# Changing a minibinder against FliS, step by step

The target is the flagellar secretion chaperone FliS from Bacillota.

Target sequence: MAANNPYAQYQQNAILNAKPEQLVTLLYNGAVKYTKQADMALEKKDLQAAHNAMVQVQDIITYLQATLNMDYEVSEQLDSLYEYVYNQLLQANLKKDPAILAQVLKIIEELRDTWTEALTKQAGGVQAGVGEADGGTNAG

Starting binder sequence: ESELGIYVKEEDGKYKIILRDEDDPSKFITVSLESVSPEEAEQFIQLFRFMHEVGLLDIDDFPDPKRSYSFSEFLEVLAQ

The two are predicted to dock like this:
Amino acid sequence: MAANNPYAQYQQNAILNAKPEQLVTLLYNGAVKYTKQADMALEKKDLQAAHNAMVQVQDIITYLQATLNMDYEVSEQLDSLYEYVYNQLLQANLKKDPAILAQVLKIIEELRDTWTEALTKQAGGVQAGVGEADGGTNAG
Amino acid sequence: ESELGIYVKEEDGKYKIILRDEDDPSKFITVSLESVSPEEAEQFIQLFRFMHEVGLLDIDDFPDPKRSYSFSEFLEVLAQ
């Protein structure tokens, strides 16, 4: 925890009041992990492992997209970005194209880093739809 | 590889989520959730199930089985 962070008091409140959006960083980390696994699988010509890993990334992205809280303006931009990432993964998988995977990885890493910084500052509510949108039930 | 059982207990206005290996019931952890609504507790259950399904939550990664983890401690283990 950064001692000079002006949100240190705010972070303590978020930790004391457990919120499902605090797990979102772990979902991004998983998506990064599986995208890297897909890239390694393509390098080894293991097309089934590459396919399986890319589908796992898509599953995470779809879950994140389905749980957006659309009351925030930025959520429309995130929704479009998740859709783009999903479609790029579809293309990477169809073409077995590592260049598309590399671009997807960069986007997901930037999302993770932005989310982690935003969570420490107050923007955690963008993914809080897991617990608050549409009556508090899951999207599935 | 194992099936994950997820069980909820409410004690003194706090939720405890028990994550158990259904193939070996002696393997379980408990996560304490403070100040959550019933709706939020359900969302945590769905998230835990999803994370397990995609390989991001594995009880074997927790160093002290059978103990109760605070949410902060739980996050620290998962972030390793």
């Amino acid at each position: 925890m950064a001692a000079n962070n002006p949100y240190a008091q705010y972070q303590q409140n978020a930790i004391l009041n457990a919120k499902p959006e605090q797990l979102v960083t772990l979902l991004y980390n998983g998506a990064v992990k599986y995208t890297k696994q897909a890239d390694m699988a393509l390098e080894k010509k293991d097309l089934q492992a590459a396919h399986n890993a890319m589908v796992q990334v898509q599953d995470i992205i779809t879950y994140l997209q389905a749980t957006l809280n659309m009351d925030y303006e930025v959520s429309e931009q995130l929704d479009s970005l998740y859709e783009y990432v999903y479609n790029q993964l579809l293309q990477a998988n169809l073409k077995k194209d590592p260049a598309i995977l590399a671009q997807v990885l960069k986007i997901i890493e930037e999302l993770r880093d932005t989310w982690t910084e935003a969570l420490t500052k107050q923007a955690g509510g963008v993914q809080a739809g897991v617990g608050e949108a549409d009556g508090g039930t899951n999207a599935g | 590889e194992s099936e994950l059982g997820i069980y909820v207990k409410e004690e003194d206005g706090k939720y405890k989520i028990i994550l158990r290996d259904e193939d070996d019931p002696s393997k379980f952890i408990t996560v304490s959730l403070e100040s959550v609504s019933p709706e939020e507790a359900e969302q945590f259950i769905q998230l835990f199930r999803f994370m397990h399904e995609v390989g991001l939550l594995d009880i074997d990664d927790f160093p002290d089985p059978k103990r109760s983890y605070s949410f902060s401690e739980f996050l620290e283990v998962l972030a390793q």

Every structure and every change in binding described here is computed, not measured.

## 1. Positions 43, 50 and 78

The binder changes are glutamine 43 to alanine, phenylalanine 50 to histidine and leucine 78 to phenylalanine. Gln43 touches FliS Pro20 and Gly131; Phe50, FliS Leu27, Asp59, Ile60 and Tyr63; Leu78, FliS Leu26. Do these changes compromise recognition?

Prediction: Yes, severely. No reliable pose emerges. Polar histidine may suit that largely hydrophobic patch poorly. The starting design remains the parent, the best so far.

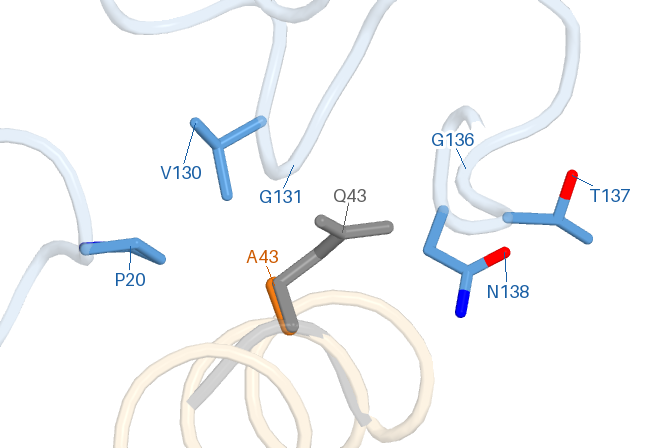
Glutamine 43 to alanine on the parent's pose, near FliS Pro20 and Gly131 (old side chain gray, new orange, target blue). These views use one predicted model apiece and draw its polar contacts as dashes; only those that persist from model to model count as bonds in the text.

## 2. Positions 39, 44 and 56

Next come glutamate 39 to lysine, phenylalanine 44 to leucine and leucine 56 to valine. Glu39 has no steady contact; Phe44 covers FliS Ala18, Lys19, Pro20 and Leu23; Leu56 meets FliS Leu27, Gly30 and Tyr34. Which way does binding move?

Prediction: Sharply downward. The placement is uncertain, and the parent stays. Shorter valine may underfill the space at 56.

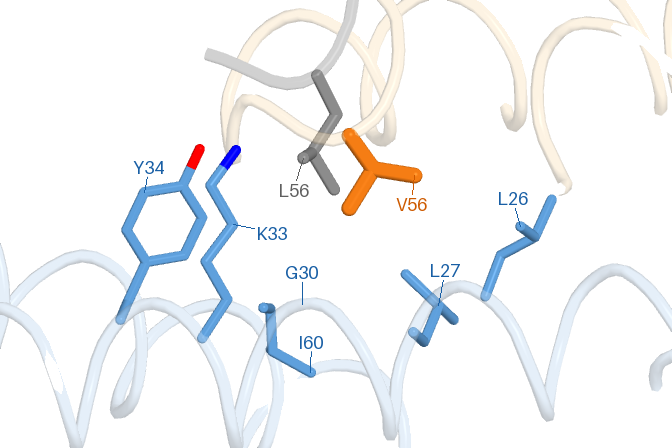
Leucine 56 to valine, near FliS Leu27, Gly30 and Tyr34.

## 3. Positions 40, 75 and 79

Take glutamate 40 to arginine, leucine 75 to valine and alanine 79 to glycine. Glu40 forms a salt bridge with FliS Lys19, Leu75 contacts FliS Leu23, and Ala79 grazes FliS Leu26. Does this hurt binding?

Prediction: Yes, it hurts, so the parent stays. Arg40 only brushes FliS Ala18, Val75 meets FliS Gln22, and Gly79 still grazes Leu26. Replacing an attractive charge pair with two positive charges probably contributes.

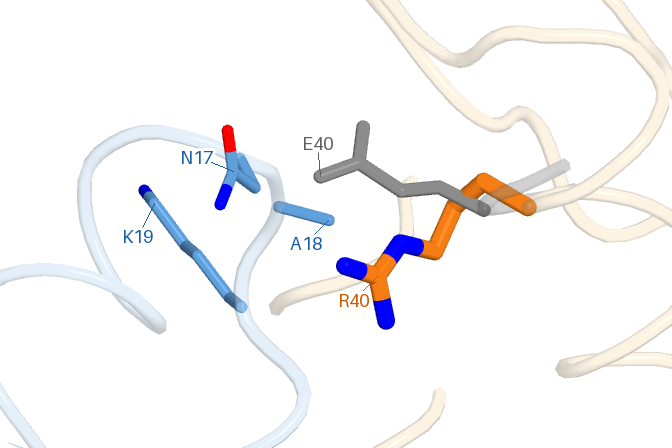
Glutamate 40 to arginine, near FliS Ala18 and Lys19.

## 4. Positions 39, 43 and 56

Consider glutamate 39 to tyrosine, glutamine 43 to tyrosine and leucine 56 to serine. Glu39 is free, Gln43 rests on FliS Pro20, and Leu56 lies against FliS Leu27 and Tyr34. How does binding change?

Prediction: It erodes badly. No dependable pose is found, and the parent stands. Small, polar serine probably cannot replace leucine's packing.

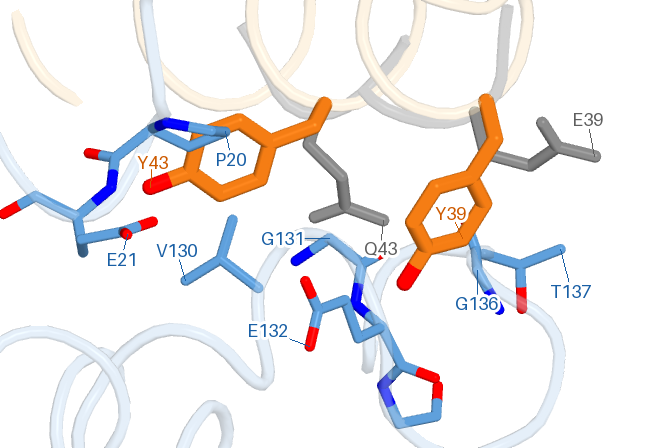
Glutamine 43 and glutamate 39 to tyrosine on the parent's pose, near FliS Pro20 and Gly131.

## 5. Positions 3, 36 and 44

Try glutamate 3 to arginine, valine 36 to proline and phenylalanine 44 to tyrosine. Glu3 has no steady contact, while Val36 and Phe44 both touch FliS Ala18. True or false: this variant outperforms the parent.

Prediction: False, it falls far short and is dropped. The pose shifts, neither Arg3 nor Pro36 makes steady contact, and Tyr44 keeps FliS Pro20 and Leu23. Proline may distort its loop, and tyrosine's hydroxyl may be awkward to bury.

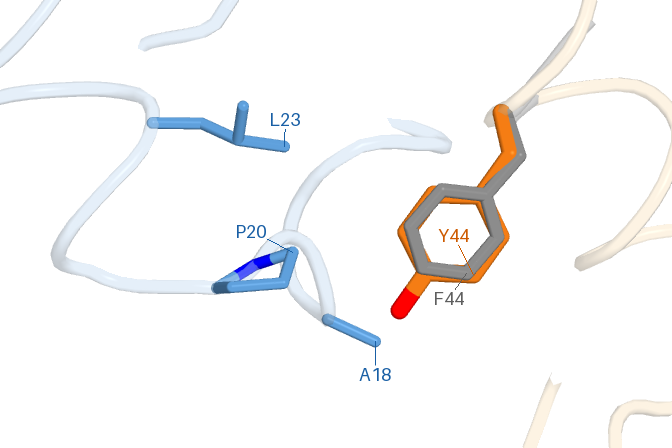
Phenylalanine 44 to tyrosine, with the parent laid onto the new pose, near FliS Ala18, Pro20 and Leu23.

## 6. Positions 9, 68 and 79

The changes are lysine 9 to valine, serine 68 to threonine and alanine 79 to serine. Only Ala79 reaches the target, grazing Leu26. Is recognition compromised?

Prediction: No, it improves, and this becomes the parent. Those positions gain no contacts, but binder Glu34 now leans on FliS Leu16. Valine and threonine favor strands and may steady the binder's sheet; the contacts alone offer little explanation.

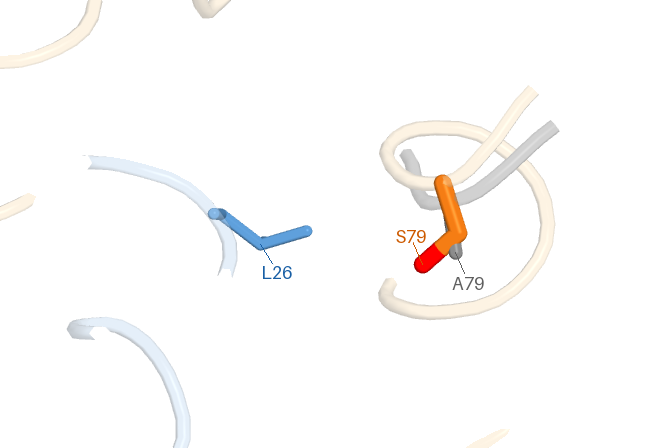
Alanine 79 to serine, beside FliS Leu26.

## 7. Positions 50, 54, 56 and 71

Take phenylalanine 50 to tryptophan, with valine 54, leucine 56 and phenylalanine 71 each to tyrosine. Phe50 and Leu56 share FliS Leu27. Val54 touches FliS Ile60, and its backbone hydrogen-bonds to FliS Tyr34 and Gln56. Phe71 meets FliS Ala18, Gln22 and Leu23. Which way does binding go?

Prediction: Steeply downward. There is no trustworthy pose, and the parent stays. Four larger side chains probably overcrowd the interface.

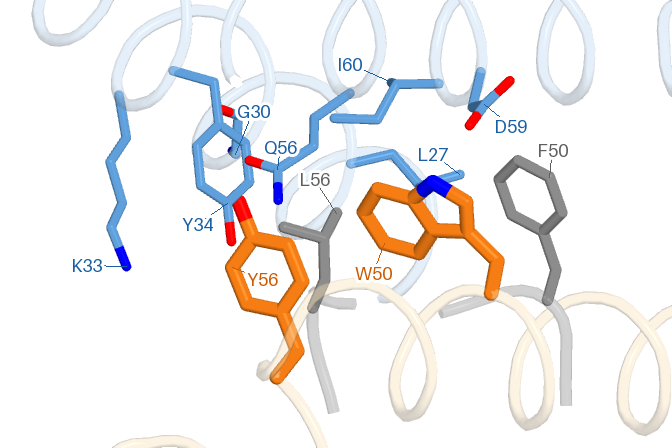
Leucine 56 to tyrosine and phenylalanine 50 to tryptophan, near FliS Leu27, Tyr34 and Ile60.

## 8. Positions 35, 43, 47 and 61

Consider serine 35 to glycine, glutamine 43 to glutamate, leucine 47 to threonine and aspartate 61 to methionine. Ser35 brushes FliS Leu16; Gln43 touches FliS Pro20, Gly131 and Glu132; Leu47 contacts FliS Pro20, Leu23, Tyr63 and Val130; Asp61 is free. Does this hurt binding?

Prediction: No, it helps, giving a new parent. Thr47 keeps FliS Leu23 and hydrogen-bonds to Tyr63. Glu43 retains only Pro20, Gly35 skims FliS Leu16 and Ala18, Met61 is free, and binder Met51 loses Leu23. The new hydrogen bond may outweigh the lost packing, though no change is tested alone.

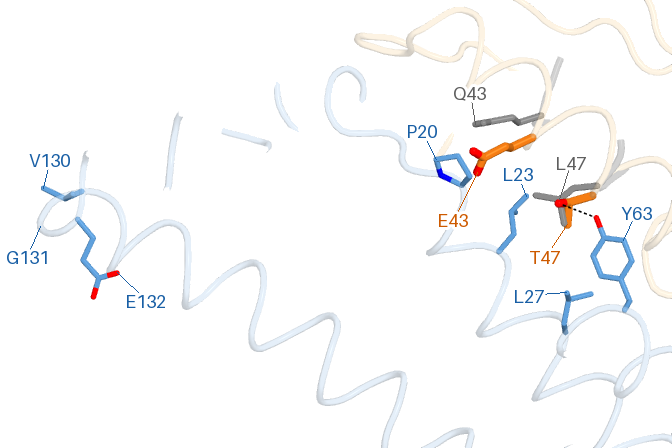
Leucine 47 to threonine and glutamine 43 to glutamate, near FliS Pro20, Leu23 and Tyr63.

## 9. Positions 40, 44 and 74

Now try glutamate 40 to leucine, phenylalanine 44 to tyrosine and phenylalanine 74 to leucine. Glu40 pairs with FliS Lys19 and touches Pro20, Phe44 spans FliS Ala18 to Pro20 plus Leu23, and Phe74 grazes Leu23. Briefly, what happens to binding?

Prediction: It erodes, and the parent stays. Leu40 just brushes FliS Pro20, Tyr44 keeps Pro20 and Leu23, and Leu74 loses contact. Binder Val36 and Glu43 also lose their packing, suggesting that this whole edge loosens.

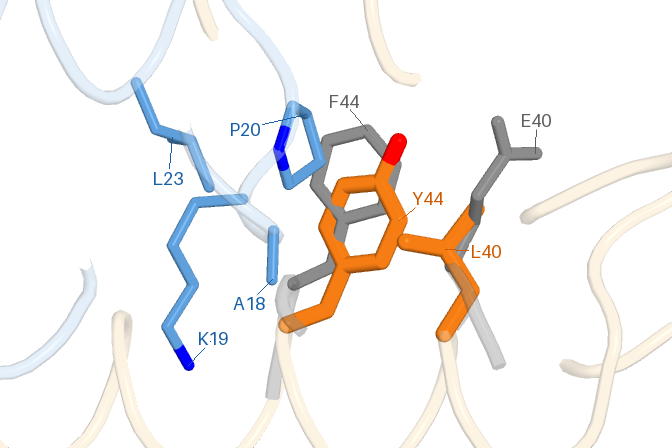
Phenylalanine 44 to tyrosine and glutamate 40 to leucine, near FliS Lys19, Pro20 and Leu23.

## 10. Positions 34, 36, 48 and 79

The changes are glutamate 34 to histidine, valine 36 to isoleucine, phenylalanine 48 to tryptophan and serine 79 to phenylalanine. The old residues touch FliS Leu16, Ala18, Leu23 and, lightly, Leu26, respectively. True or false: the variant beats the parent.

Prediction: False, it trails far behind and is dropped. His34 merely skims FliS Leu16 to Ala18, Ile36 and Trp48 keep their partners, and Phe79 packs against FliS Thr25 and Leu26. These contacts do not explain the loss.

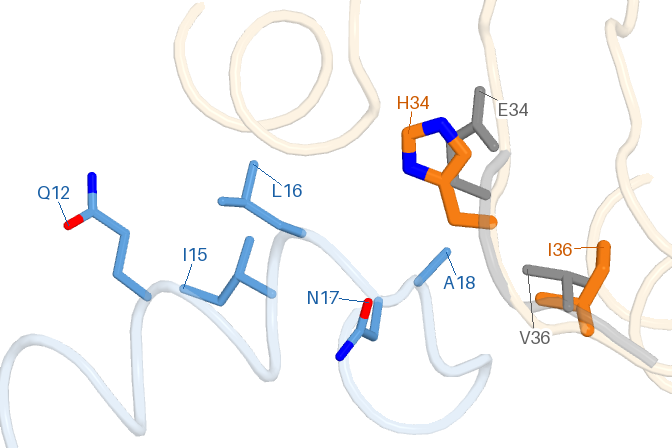
Glutamate 34 to histidine and valine 36 to isoleucine, near FliS Leu16, Asn17 and Ala18.

## 11. Positions 40, 46 and 70

Take glutamate 40 to isoleucine, glutamine 46 to phenylalanine and serine 70 to methionine. Glu40 engages FliS Lys19 and Pro20, Gln46 rests on FliS Tyr63, and Ser70 grazes FliS Ile15. Does recognition suffer?

Prediction: Yes, it does, so the parent stands. Ile40 keeps only Pro20, Phe46 hardly reaches Tyr63, and Met70 makes no steady contact. Binder Glu43 regains FliS Gly131, apparently too little to offset the lost salt bridge and packing.

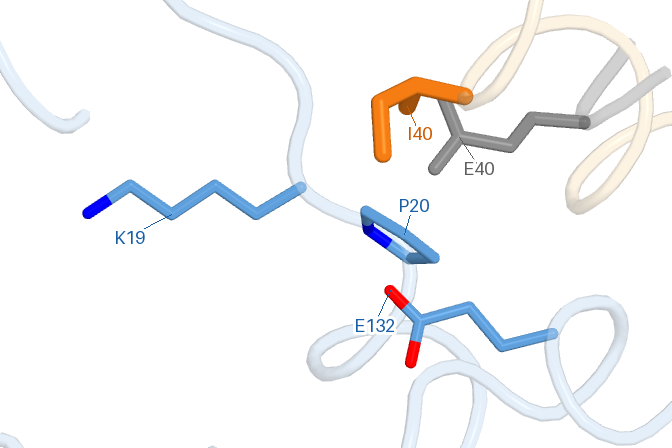
Glutamate 40 to isoleucine, near FliS Lys19 and Pro20.

## 12. Positions 46, 55 and 79

Consider glutamine 46 to glycine, glycine 55 to isoleucine and serine 79 to threonine. Gln46 contacts FliS Tyr63, Gly55 skims FliS Lys33 and Tyr34, and Ser79 brushes FliS Leu26. In which direction does binding move?

Prediction: Far downward. The pose is unresolved, and the parent stays. Glycine may weaken the helix at 46, while isoleucine may strain the turn at 55.

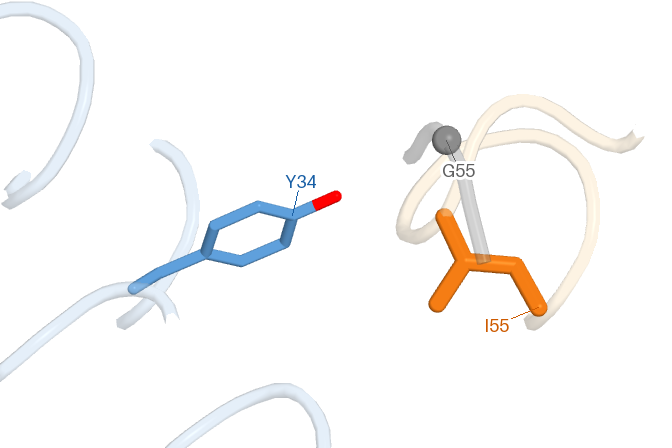
Glycine 55 to isoleucine on the parent's pose, beside FliS Tyr34.

## 13. Positions 10, 34 and 44

Try glutamate 10 to lysine, glutamate 34 to glycine and phenylalanine 44 to isoleucine. Glu10 is free, Glu34 leans on FliS Leu16, and Phe44 covers FliS Ala18, Lys19, Pro20 and Leu23. Does this hurt binding?

Prediction: No, it helps, and this becomes the parent. Lys10 stays free, Gly34 brushes FliS Leu16 and Asn17, and Ile44 keeps Pro20 and Leu23. Binder Leu33 now packs against FliS Ala18, their backbones hydrogen-bonded, and Gly35's backbone bonds to Asn17. Together, the smaller residues may let the binder's strand approach this target loop.

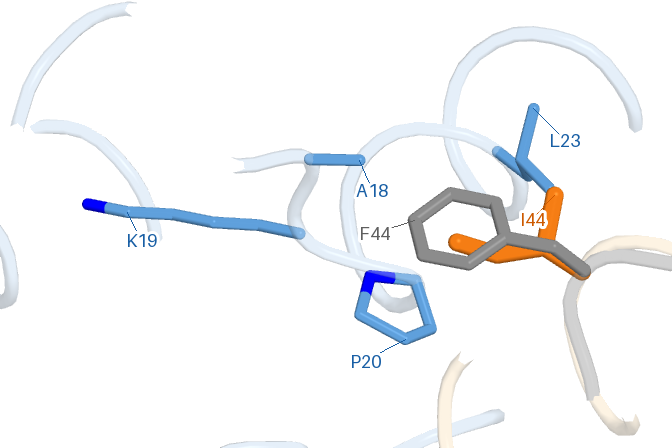
Phenylalanine 44 to isoleucine, near FliS Ala18, Pro20 and Leu23.

## 14. Positions 14, 58 and 72

Next are lysine 14 to isoleucine, aspartate 58 to serine and serine 72 to asparagine. None has a steady target contact. In short, how does binding respond?

Prediction: It stays about as it is, and the parent is kept. Only Asn72 gains a contact, a hydrogen bond to the backbone of FliS Ile15. Such a peripheral bond may simply replace one with water.

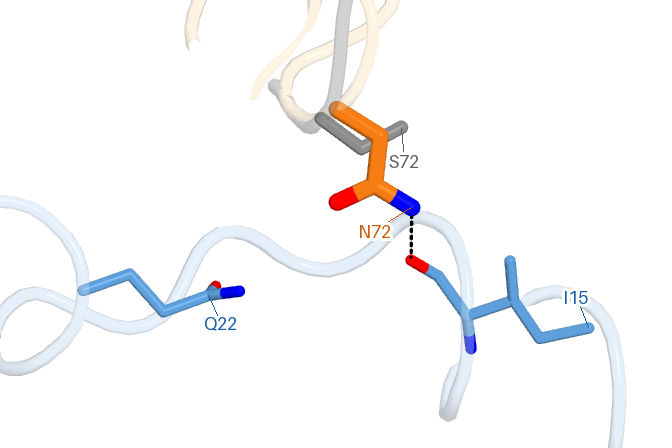
Serine 72 to asparagine, near FliS Ile15 and Gln22.

## 15. Positions 44, 50, 71 and 75

Take isoleucine 44 to threonine, phenylalanine 50 to histidine, phenylalanine 71 to lysine and leucine 75 to methionine. Ile44 and Phe71 share FliS Leu23, Phe50 covers the patch around FliS Ile60, and Leu75 meets FliS Gln22 and Leu26. True or false: this outperforms the parent.

Prediction: False, it does far worse. No credible pose forms, and the parent stays. Three hydrophobic anchors turn polar or charged, probably making them costly to bury.

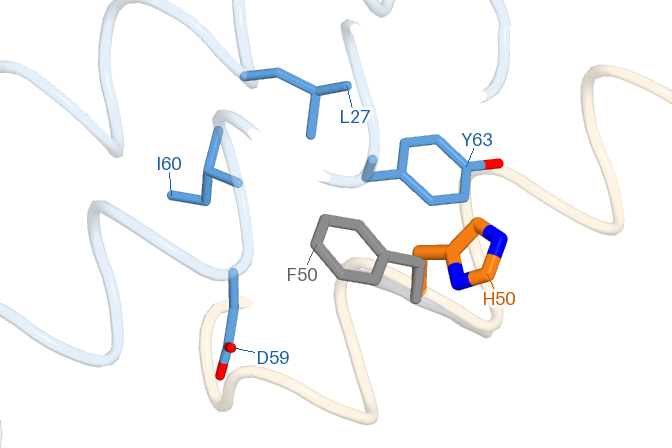
Phenylalanine 50 to histidine on the parent's pose, near FliS Leu27, Asp59, Ile60 and Tyr63.

## 16. Positions 14, 33 and 56

Consider lysine 14 to serine, leucine 33 to serine and leucine 56 to phenylalanine. Lys14 is free, Leu33 holds FliS Ala18, and Leu56 meets FliS Leu27, Gly30 and Tyr34. Is recognition compromised?

Prediction: Yes, severely. The placement is unreliable, and the parent stands. Serine may offer too little packing at 33, and phenylalanine may be the wrong shape for 56.

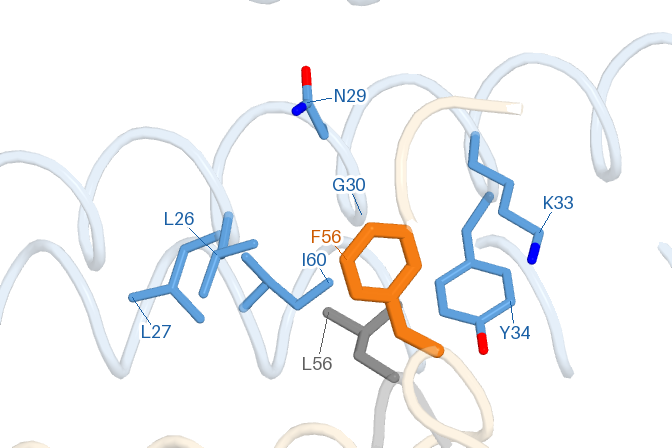
Leucine 56 to phenylalanine, near FliS Leu27, Gly30 and Tyr34.

## 17. Positions 33, 40, 44 and 54

Try leucine 33 to phenylalanine, glutamate 40 to histidine, isoleucine 44 to leucine and valine 54 to threonine. Leu33 holds FliS Ala18, Glu40 now touches only FliS Pro20, Ile44 meets Pro20 and Leu23, and Val54's backbone bonds to FliS Tyr34 and Gln56. Which way does binding move?

Prediction: Sharply downward, so the parent stays. His40 keeps Pro20, Leu44 only Leu23, and Thr54 only the Tyr34 bond. Phe33 loses contact and binder Gly35 loses its bond to FliS Asn17, suggesting that the strand pulls away.

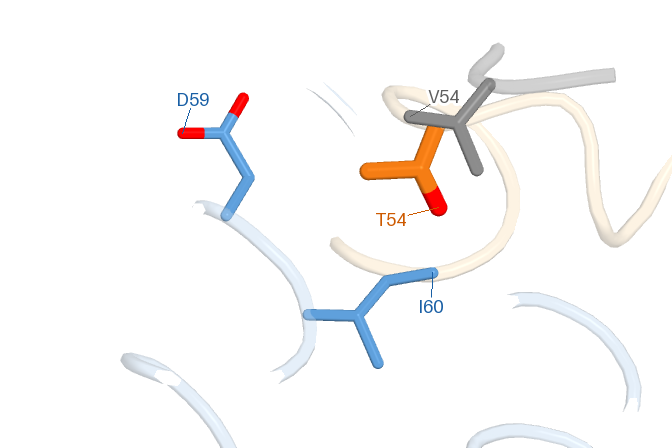
Valine 54 to threonine, near FliS Asp59 and Ile60.

## What FliS wants from a binder

The best design, from step 13, carries the changes of steps 6, 8 and 13 and is predicted to bind far better than the start, in a confidently modelled pose.

Final binder sequence: ESELGIYVVKEDGKYKIILRDEDDPSKFITVSLGGVSPEEAEEIIQTFRFMHEVGLLDIDMFPDPKRTYSFSEFLEVLSQ

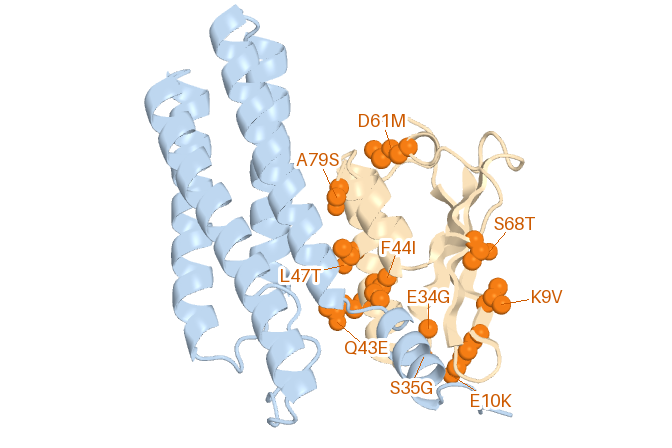
The final complex, with FliS pale blue, the binder pale orange and changed side chains as orange spheres.

Since changes always come in groups, single-position lessons are inferences. The predictions favor a hydrophobic binder face: Ile44, Phe48 and Phe71 around FliS Leu23; Met51, Leu75 and Leu78 on FliS Leu26; and Phe50 and Leu56 on FliS Leu27. Every variant replacing Phe50 or Leu56, with larger or smaller residues, loses a reliable pose.

Around that face, they favor binder Thr47 hydrogen-bonding to FliS Tyr63, Val54's backbone bonding to FliS Tyr34 and Gln56, and Leu33 followed by two glycines against FliS Asn17 and Ala18. They also favor keeping binder Glu40, although the final model lacks its salt bridge. They disfavor making the hydrophobic anchors polar or charged, crowding them with larger rings, and putting bulk at binder Gly55.